# A nanobody against bacterial serine acetyltransferase

The target, serine acetyltransferase: MIFLGCDIGLALPKSIFLPHPFGIVIHGNSKIGNDVVIGHQVTLGGRDLSADAPIIEDGAYLGAGAKILGGVRIGRGATVGANAVVTKDVPAGKTVVGANRLLDGKSFYALD

The starting nanobody, a single VHH domain: EVQLVESGGGLVQAGGSLRLSCVASGIEYMSPGMAWYRQPPGNERDWVATINYDKQFYADSVKGRFTVSRDNAKNTLYLQMNSLEPEDTATYYCWDKERLIWGQGTLVTVSS

Here is the predicted structure of the unmutated complex.
């Protein structure tokens, strides 16, 4: 499998799983442990003008389309759901998701 | 419909062993990333073990005593639990990291 359409700014560990090596963008200051699963269209990026980038610990599962931004830590064996936007640390073994919200028509703001 | 069904739980004395199974139905194959979690009575769900493809990761509390494995031909995830302690008493859940679905759980009770 070739890395067409990927922008990976560091050498990946030998023991990394890329189910679909397509559309992946990884900031060069990222740190990536062993046996991480990186889904297609995952972004490990900065968040602001700082050089901080994500730290992905061993065995993390990064679902397709996840956007992990800034100097956040994704803990051992943690799961980031498909298309989740992650700007805060995820503790070891924990799961973060970006789930839909049905709007009930009572709130002008989607977040309330 | 896609379902995860755990089995193999029960009452066991401290020092004993159990093997849990999680059978995935309604799908052609299990997700590359699967995990076991447990929920002790009155507590939050805690991570136990992860299997990404052929690599296993464990919470510190179970390392050396529990082994996660799977048989992809049978769409079945396993958790071998040895040297059980009363603190291992919990409902054990199978988790599909790609599909983001939980099983119904199987109760393990470890008596002293």
């Amino acid at each position: 499998m070739i890395f067409l359409g990927c922008d990976i700014g560091l050498a990946l560990p030998k023991s990394i799983f890329l189910p679909h090596p397509f559309g992946i963008v990884i900031h060069g200051n990222s740190k990536i442990g062993n046996d991480v699963v990186i889904g297609h269209q995952v972004t490990l990026g900065g968040r602001d003008l700082s050089a901080d980038a994500p730290i992905i610990e061993d065995g993390a599962y990064l679902g397709a389309g996840a956007k992990i931004l800034g100097g956040v830590r994704i803990g051992r064996g943690a799961t980031v759901g498909a298309n989740a936007v992650v700007t805060k640390d995820v503790p070891a073994g924990k799961t973060v998701v970006g789930a839909n919200r049905l709007l009930d028509g009572k709130s002008f703001y989607a977040l309330d | 419909e896609v379902q995860l069904v755990e089995s193999g739980g029960g009452l066991v004395q401290a020092g004993g062993s159990l093997r849990l199974s999680c059978v995935a139905s309604g799908i052609e194959y299990m997700s590359p990333g699967m995990a076991w979690y447990r929920q002790p009575p009155g507590n939050e769900r805690d991570w136990v073990a992860t299997i990404n493809y052929d690599k296993q990761f464990y919470a510190d509390s179970v390392k050396g005593r529990f082994t996660v494995s799977r048989d992809n031909a049978k769409n079945t995830l396993y958790l071998q639990m040895n040297s059980l302690e009363p603190e291992d008493t919990a409902t054990y859940y199978c988790w599909d990291k790609e599909r983001l679905i939980w099983g119904q759980g199987t109760l393990v009770t470890v008596s002293s």

The site was a set of target loops with a hydrophobic patch at F17, P19 and V37, exposed backbone around G59 and G77, and the charged residues D35, D58 and R76. Nanobody CDR2 faced F17, V37 and D35, CDR3 lay against Y61, T79 and T95, and the framework met G93. Residues are numbered sequentially along each chain, without an antibody numbering scheme.

All structures and binding outcomes here are computed estimates, and none was measured. Each variant carried one replacement and was compared with the current lead, initially the starting nanobody.

## CDR2 and its surroundings

Here Y53N was predicted to lower binding. Binder Y53 had rested its ring against target F17 and V37, whereas the asparagine variant could not be placed reliably on the target. A small polar amide was probably a poor cover for these hydrophobic side chains.

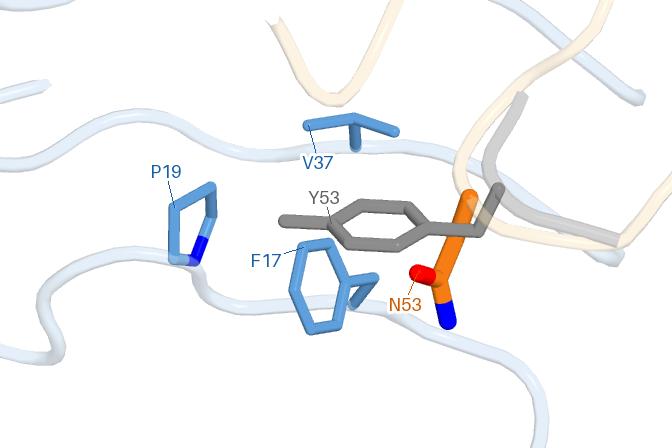
Y53N near target F17, P19 and V37, with the old side chain gray, the new one orange and target residues blue. Here and below, any dashes link polar atoms that lie close in one sampled model; the text follows the consensus of the predictions, so the two can differ.

The Y58D variant's affinity was estimated to be higher than the starting nanobody's, and it became the current lead. Binder Y58 had made a backbone hydrogen bond to target R76, which the aspartate only grazed. However, binder K63 no longer sat close to R76, and binder W47 gained contact with target A92. The benefit may have come from easing repulsion between positive charges and adding a negative one nearby.

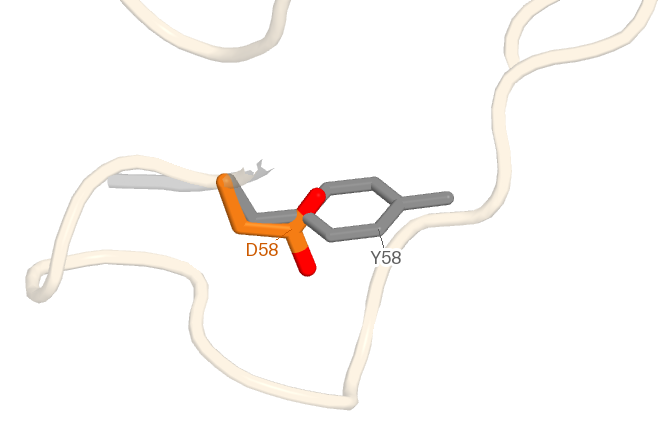
Y58D, with no target residue close enough to be drawn.

With N52V present, the binder's hold was predicted to loosen greatly. In the current lead, binder N52 lay against target F17 and V37 and hydrogen-bonded to the backbone of D35, G59 and A60. Valine has no side-chain group able to make those bonds, which may explain why no dependable binding arrangement emerged.

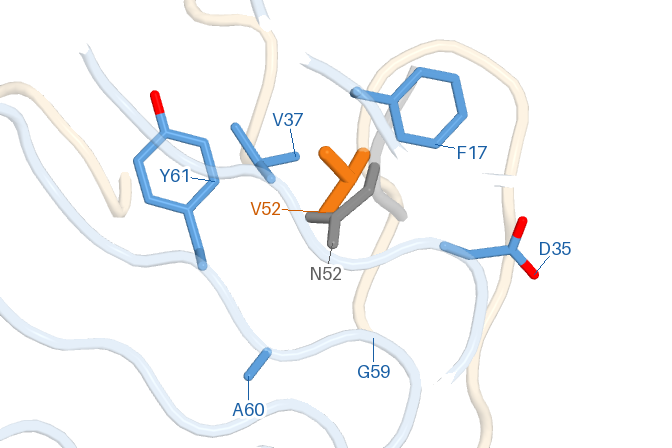
N52V laid onto the earlier design's pose, near target F17, D35, V37, G59 and A60.

Introduced into the current lead, T50L was a neutral change for predicted binding and was not kept. Binder T50 had only brushed target G59 and G77. Leucine settled against G77, and binder D58 formed a backbone hydrogen bond to target R76. Meanwhile, binder W47 lost target G77 and A92, and binder K97 lost target T79, so gains and losses apparently cancelled.

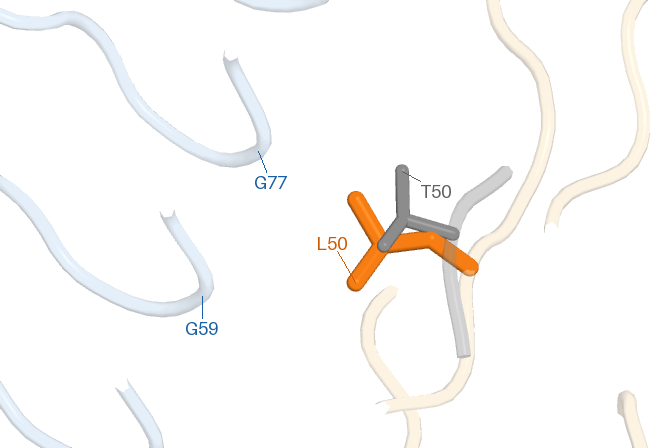
T50L beside target G59 and G77.

Y53W lowered computed binding. Tryptophan kept the tyrosine's contact with target F17 but lost V37. Elsewhere, binder P32 reached target P19 while binder W95 came away from target T95. The larger ring seemed to fit the patch less well, suggesting that shape mattered as well as aromatic character.

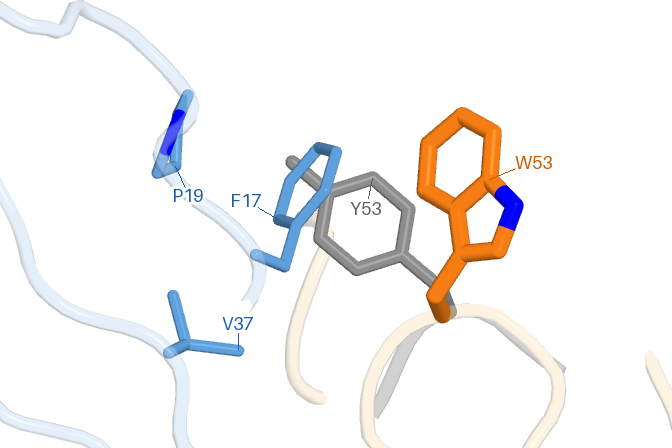
Y53W near target F17, P19 and V37.

The F57Y variant's affinity was estimated to be close to that of the current lead, which stayed in place. Binder F57 had lain across target D35, D58 and G59. Tyrosine preserved those contacts, reached target R76 and hydrogen-bonded to D35. The new bond may only have repaid the cost of taking the polar groups out of water.

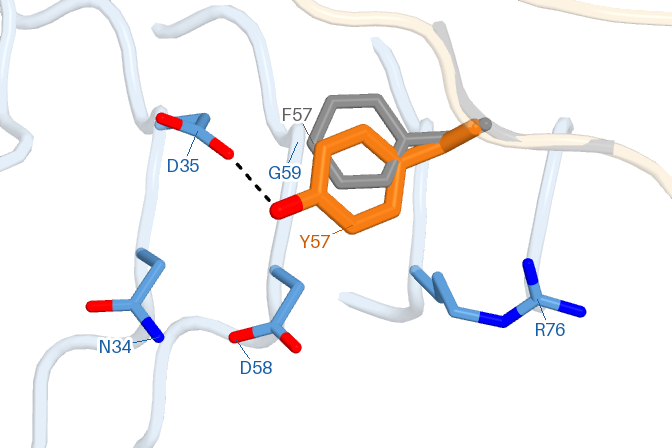
F57Y among target D35, D58, G59 and R76.

Once N52S was present, the binder's hold was expected to loosen sharply, and the model gave no trustworthy complex. Serine can form hydrogen bonds, but its short hydroxyl side chain probably could not span the target backbone at D35, G59 and A60 as the asparagine amide had.

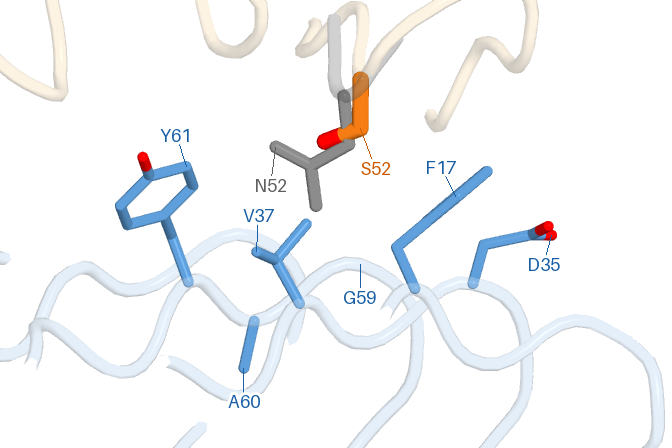
N52S near target D35, V37, G59 and A60.

Y53D was a large setback for predicted binding. The tyrosine's cover over target F17 and V37 gave way to an uncertain placement of the whole binder. Aspartate fared worse than the similarly sized asparagine, plausibly because a charge is especially costly to bury against a hydrophobic patch.

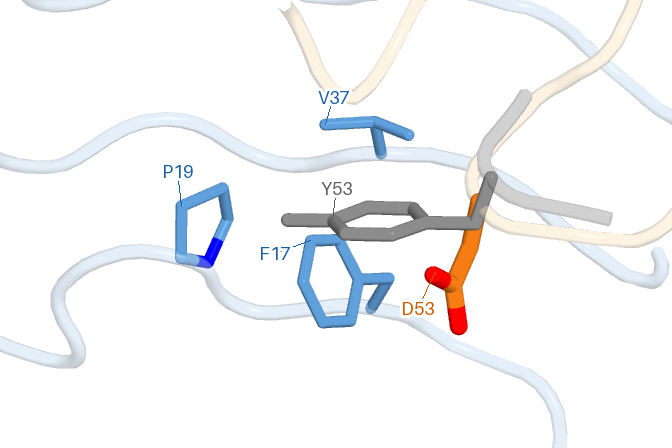
Y53D near target F17, P19 and V37.

## CDR1 beside the hydrophobic patch

Here P32I kept computed binding steady and was not adopted. Binder P32 had made only glancing contact with target Y61. Isoleucine leaned on target P19 and V37, but binder Y53 lost V37 in turn. The replacement appeared to redistribute coverage of the patch with little net gain.

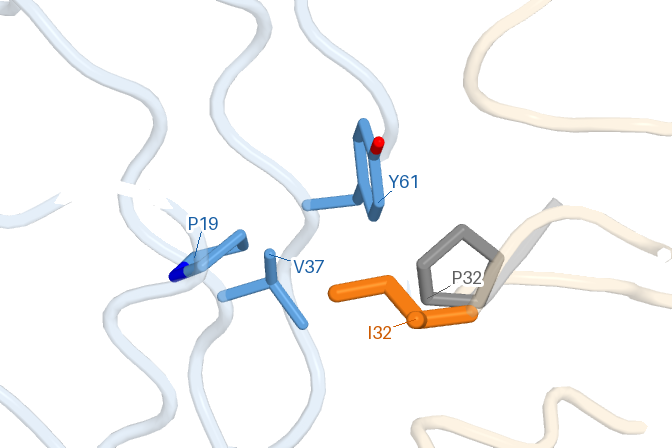
P32I near target P19, V37 and Y61.

## CDR3 at target Y61 and T79

The K97R variant's affinity was estimated to be higher than that of the current lead, and it took over, carrying Y58D with it. Binder K97 had lain against target Y61 and T79. Arginine kept the Y61 contact and hydrogen-bonded to T79 and to the backbone of target G59, G77 and A78. Since both residues are positive, the advantage probably came from arginine's flat guanidinium group, which can donate hydrogen bonds in several directions.

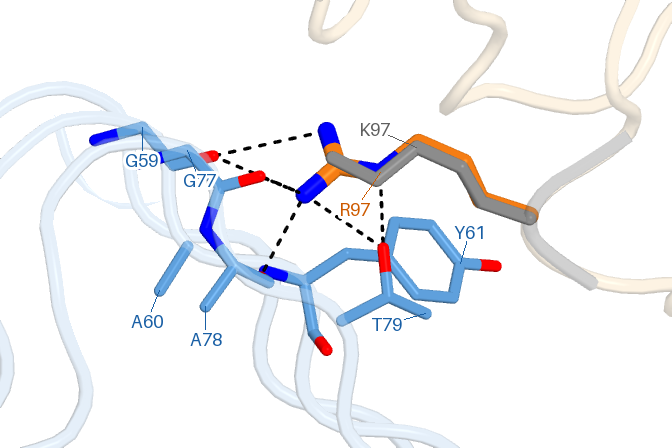
K97R among target G59, Y61, G77, A78 and T79.

With R97Y in place, the binder's hold was predicted to loosen greatly. Tyrosine touched target Y61 and T79 but made none of the arginine's hydrogen bonds, and the binder shifted. Binder Y37 traded its backbone partner from target G93 to G77, and binder W47 left target A92 and G93. New salt bridges, from binder E44 to target K94 and binder D46 to target R76, apparently could not compensate.

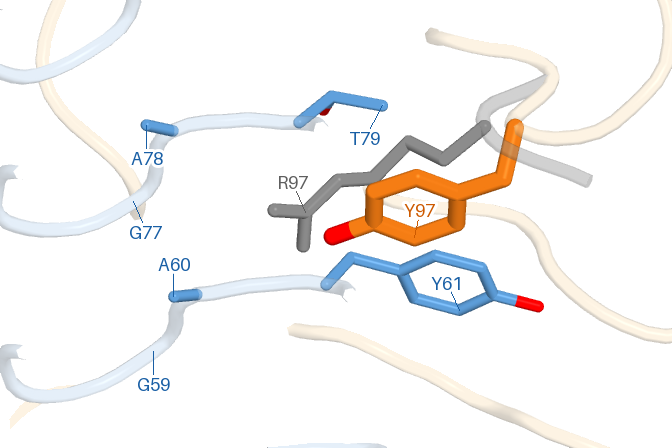
R97Y among target G59, Y61, G77, A78 and T79.

## CDR2 at target F17, D35 and V37

Introduced into the current lead, Y53H was a setback for modelled binding. Histidine only skimmed target F17 and did not reach V37, both of which tyrosine had covered. Binder N52 and K55 also lost F17, although binder P32 gained it. The smaller, more polar ring probably filled the patch too poorly to support its neighbours.

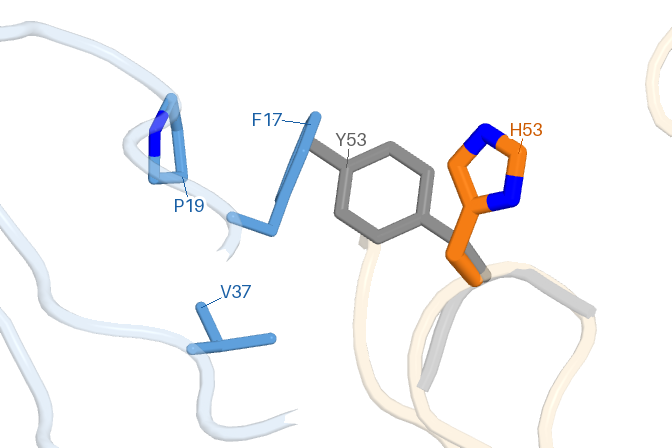
Y53H near target F17, P19 and V37.

N52T lowered predicted binding severely. Threonine retained the asparagine's contacts with target F17 and V37 but lost the hydrogen bonds to the backbone of D35, G59 and A60. Binder Y53 also lost target V37, and binder K55 lost target F17. Keeping the position's own packing was not enough, which pointed to the amide's hydrogen bonds as its main contribution.

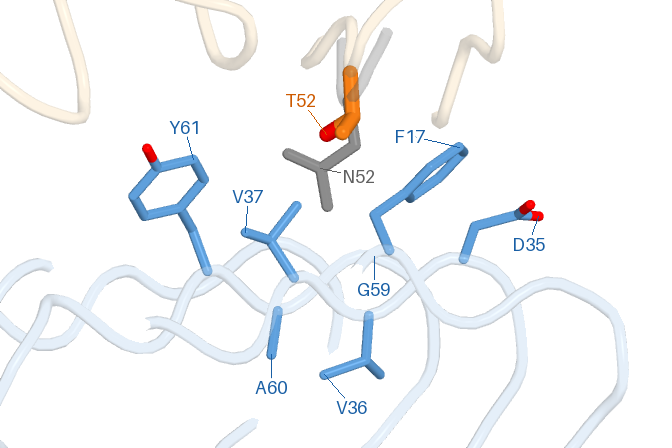
N52T near target F17, D35, V37, G59 and A60.

The N52I variant's affinity was estimated to be far below that of the current lead, and its position on the target was unresolved. Isoleucine offered more hydrophobic surface for target F17 and V37 but, like valine, would have left the backbone groups bonded by asparagine without a partner.

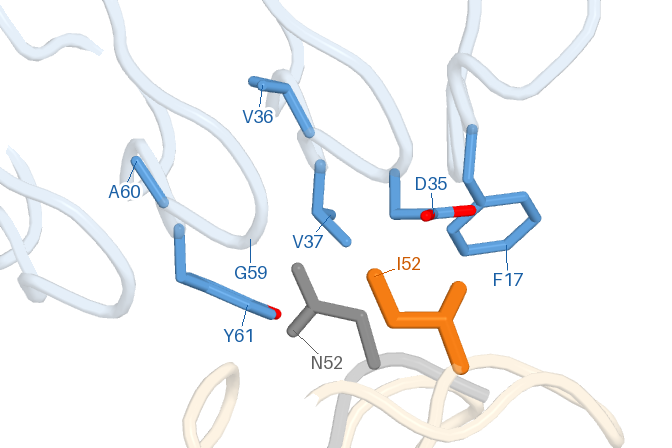
N52I near target F17, D35, V37, G59 and A60.

Provided N52E was present, the binder's hold was expected to weaken greatly, again without a convincing complex. Glutamate is longer than asparagine, and its charged carboxylate cannot donate hydrogen bonds. It probably suited neither the target's backbone carbonyls nor the acidic neighbourhood of target D35 and D58.

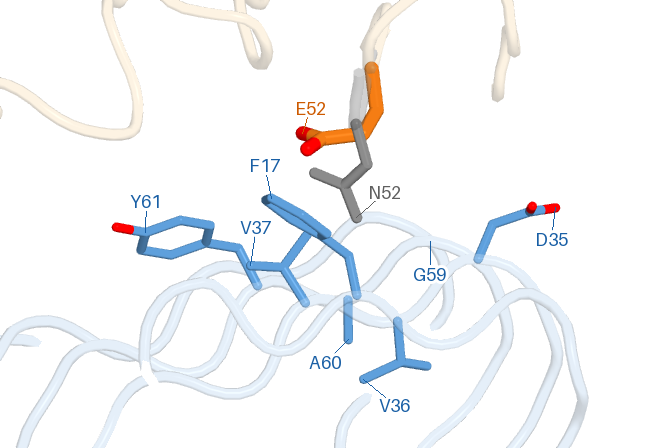
N52E near target D35, V37, G59 and A60.

## CDR3 and the target backbone

R97M was a setback for computed binding. Methionine lay against target Y61 and T79 without the arginine's hydrogen bonds, and binder N52 lost its bond to target A60. Binder W47 exchanged target A92 for R76, binder W95 hydrogen-bonded to target T79, and binder E44 paired with target K94. These gains did not make up the difference, though a flexible, unbranched chain may have been easier to accommodate than tyrosine's ring.

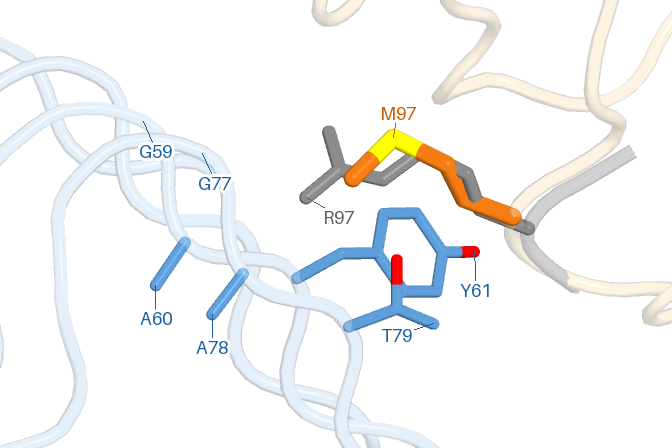
R97M among target G59, Y61, G77, A78 and T79.

Here R97I was predicted to lower binding sharply, and no reliable bound arrangement was found. Short, branched and nonpolar, isoleucine could offer neither arginine's reach along target Y61 nor its bonds to the backbone of G59, G77 and A78. Lacking both may explain why it fared worse than methionine.

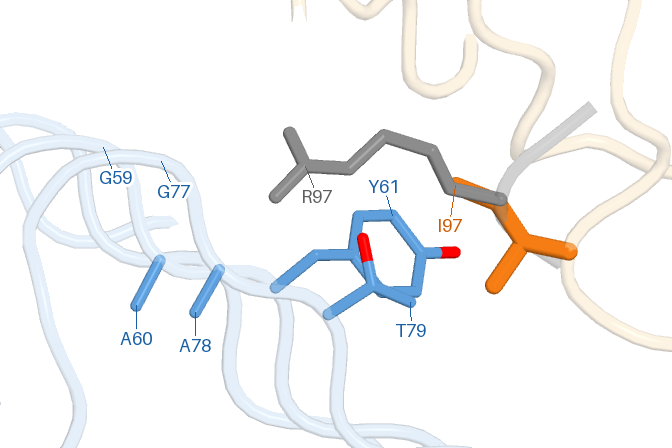
R97I among target G59, Y61, G77, A78 and T79.

## The surface from target D35 to T95

The F57H variant's affinity was estimated to be far higher than that of the current lead, which it replaced. Binder F57 had by then been touching target R76 as well as D35, D58 and G59. Histidine left R76, kept the other contacts and hydrogen-bonded to D35. Binder W47 moved against target R76, and binder D60 formed a salt bridge with it.

Tyrosine had also bonded to D35, in an earlier lead and without benefit, so that bond alone was an unlikely explanation. The smaller ring may have suited the acidic surface while leaving R76 free to meet the framework.

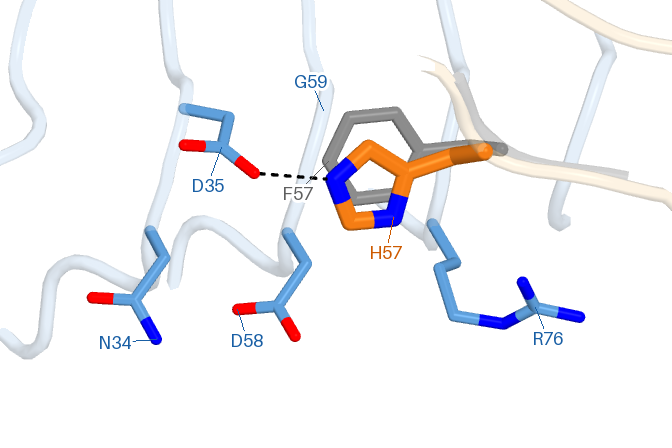
F57H among target D35, D58, G59 and R76.

With W95L present, the binder's hold was predicted to stay about the same, and the current lead was retained. Binder W95 had rested on target T95, which leucine scarcely reached. That contact therefore seemed to contribute little.

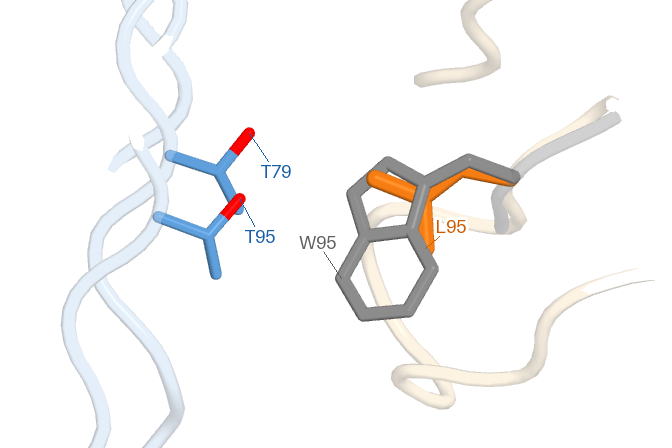
W95L near target T79 and T95.

## The final design

The best design combined Y58D, K97R and F57H. Its interface was modelled with confidence, and its predicted binding was far better than the starting nanobody's.

Final sequence: EVQLVESGGGLVQAGGSLRLSCVASGIEYMSPGMAWYRQPPGNERDWVATINYDKQHDADSVKGRFTVSRDNAKNTLYLQMNSLEPEDTATYYCWDRERLIWGQGTLVTVSS

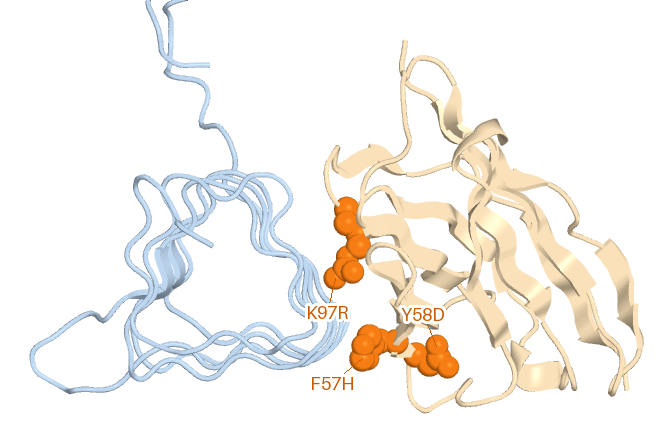
The whole final complex, with the target pale blue, the binder pale orange and the side chains that differ from the start as orange spheres.

## What the target wants from a binder

The predictions favored side chains that hydrogen-bond to the target's exposed backbone. Binder N52 served target D35, G59 and A60, and every alternative tried, whether hydrophobic, hydroxyl-bearing or acidic, fared far worse. Binder R97 served target G59, G77 and A78 while lying against Y61. Lysine was less favorable there, and methionine, tyrosine and isoleucine all lost ground.

Over target F17 and V37, the models preferred tyrosine at binder position 53 to both larger and smaller residues, and they penalized aspartate most. At binder position 57 they favored histidine's compact polar ring, facing target D35. Near target R76 they favored acidic binder residues, with D58 bonding through its backbone in the final complex and D60 forming a salt bridge. Binder Y37 and W47 provided framework contact around target G93, though neither was varied.

Binder positions 32, 50 and 95 each tolerated the one aliphatic replacement tried, with no predicted gain. Overall, the predictions argued against adding bulk merely to make more contact, placing an acidic side chain on the hydrophobic patch, or trading the hydrogen bonds at binder positions 52 and 97 for nonpolar packing.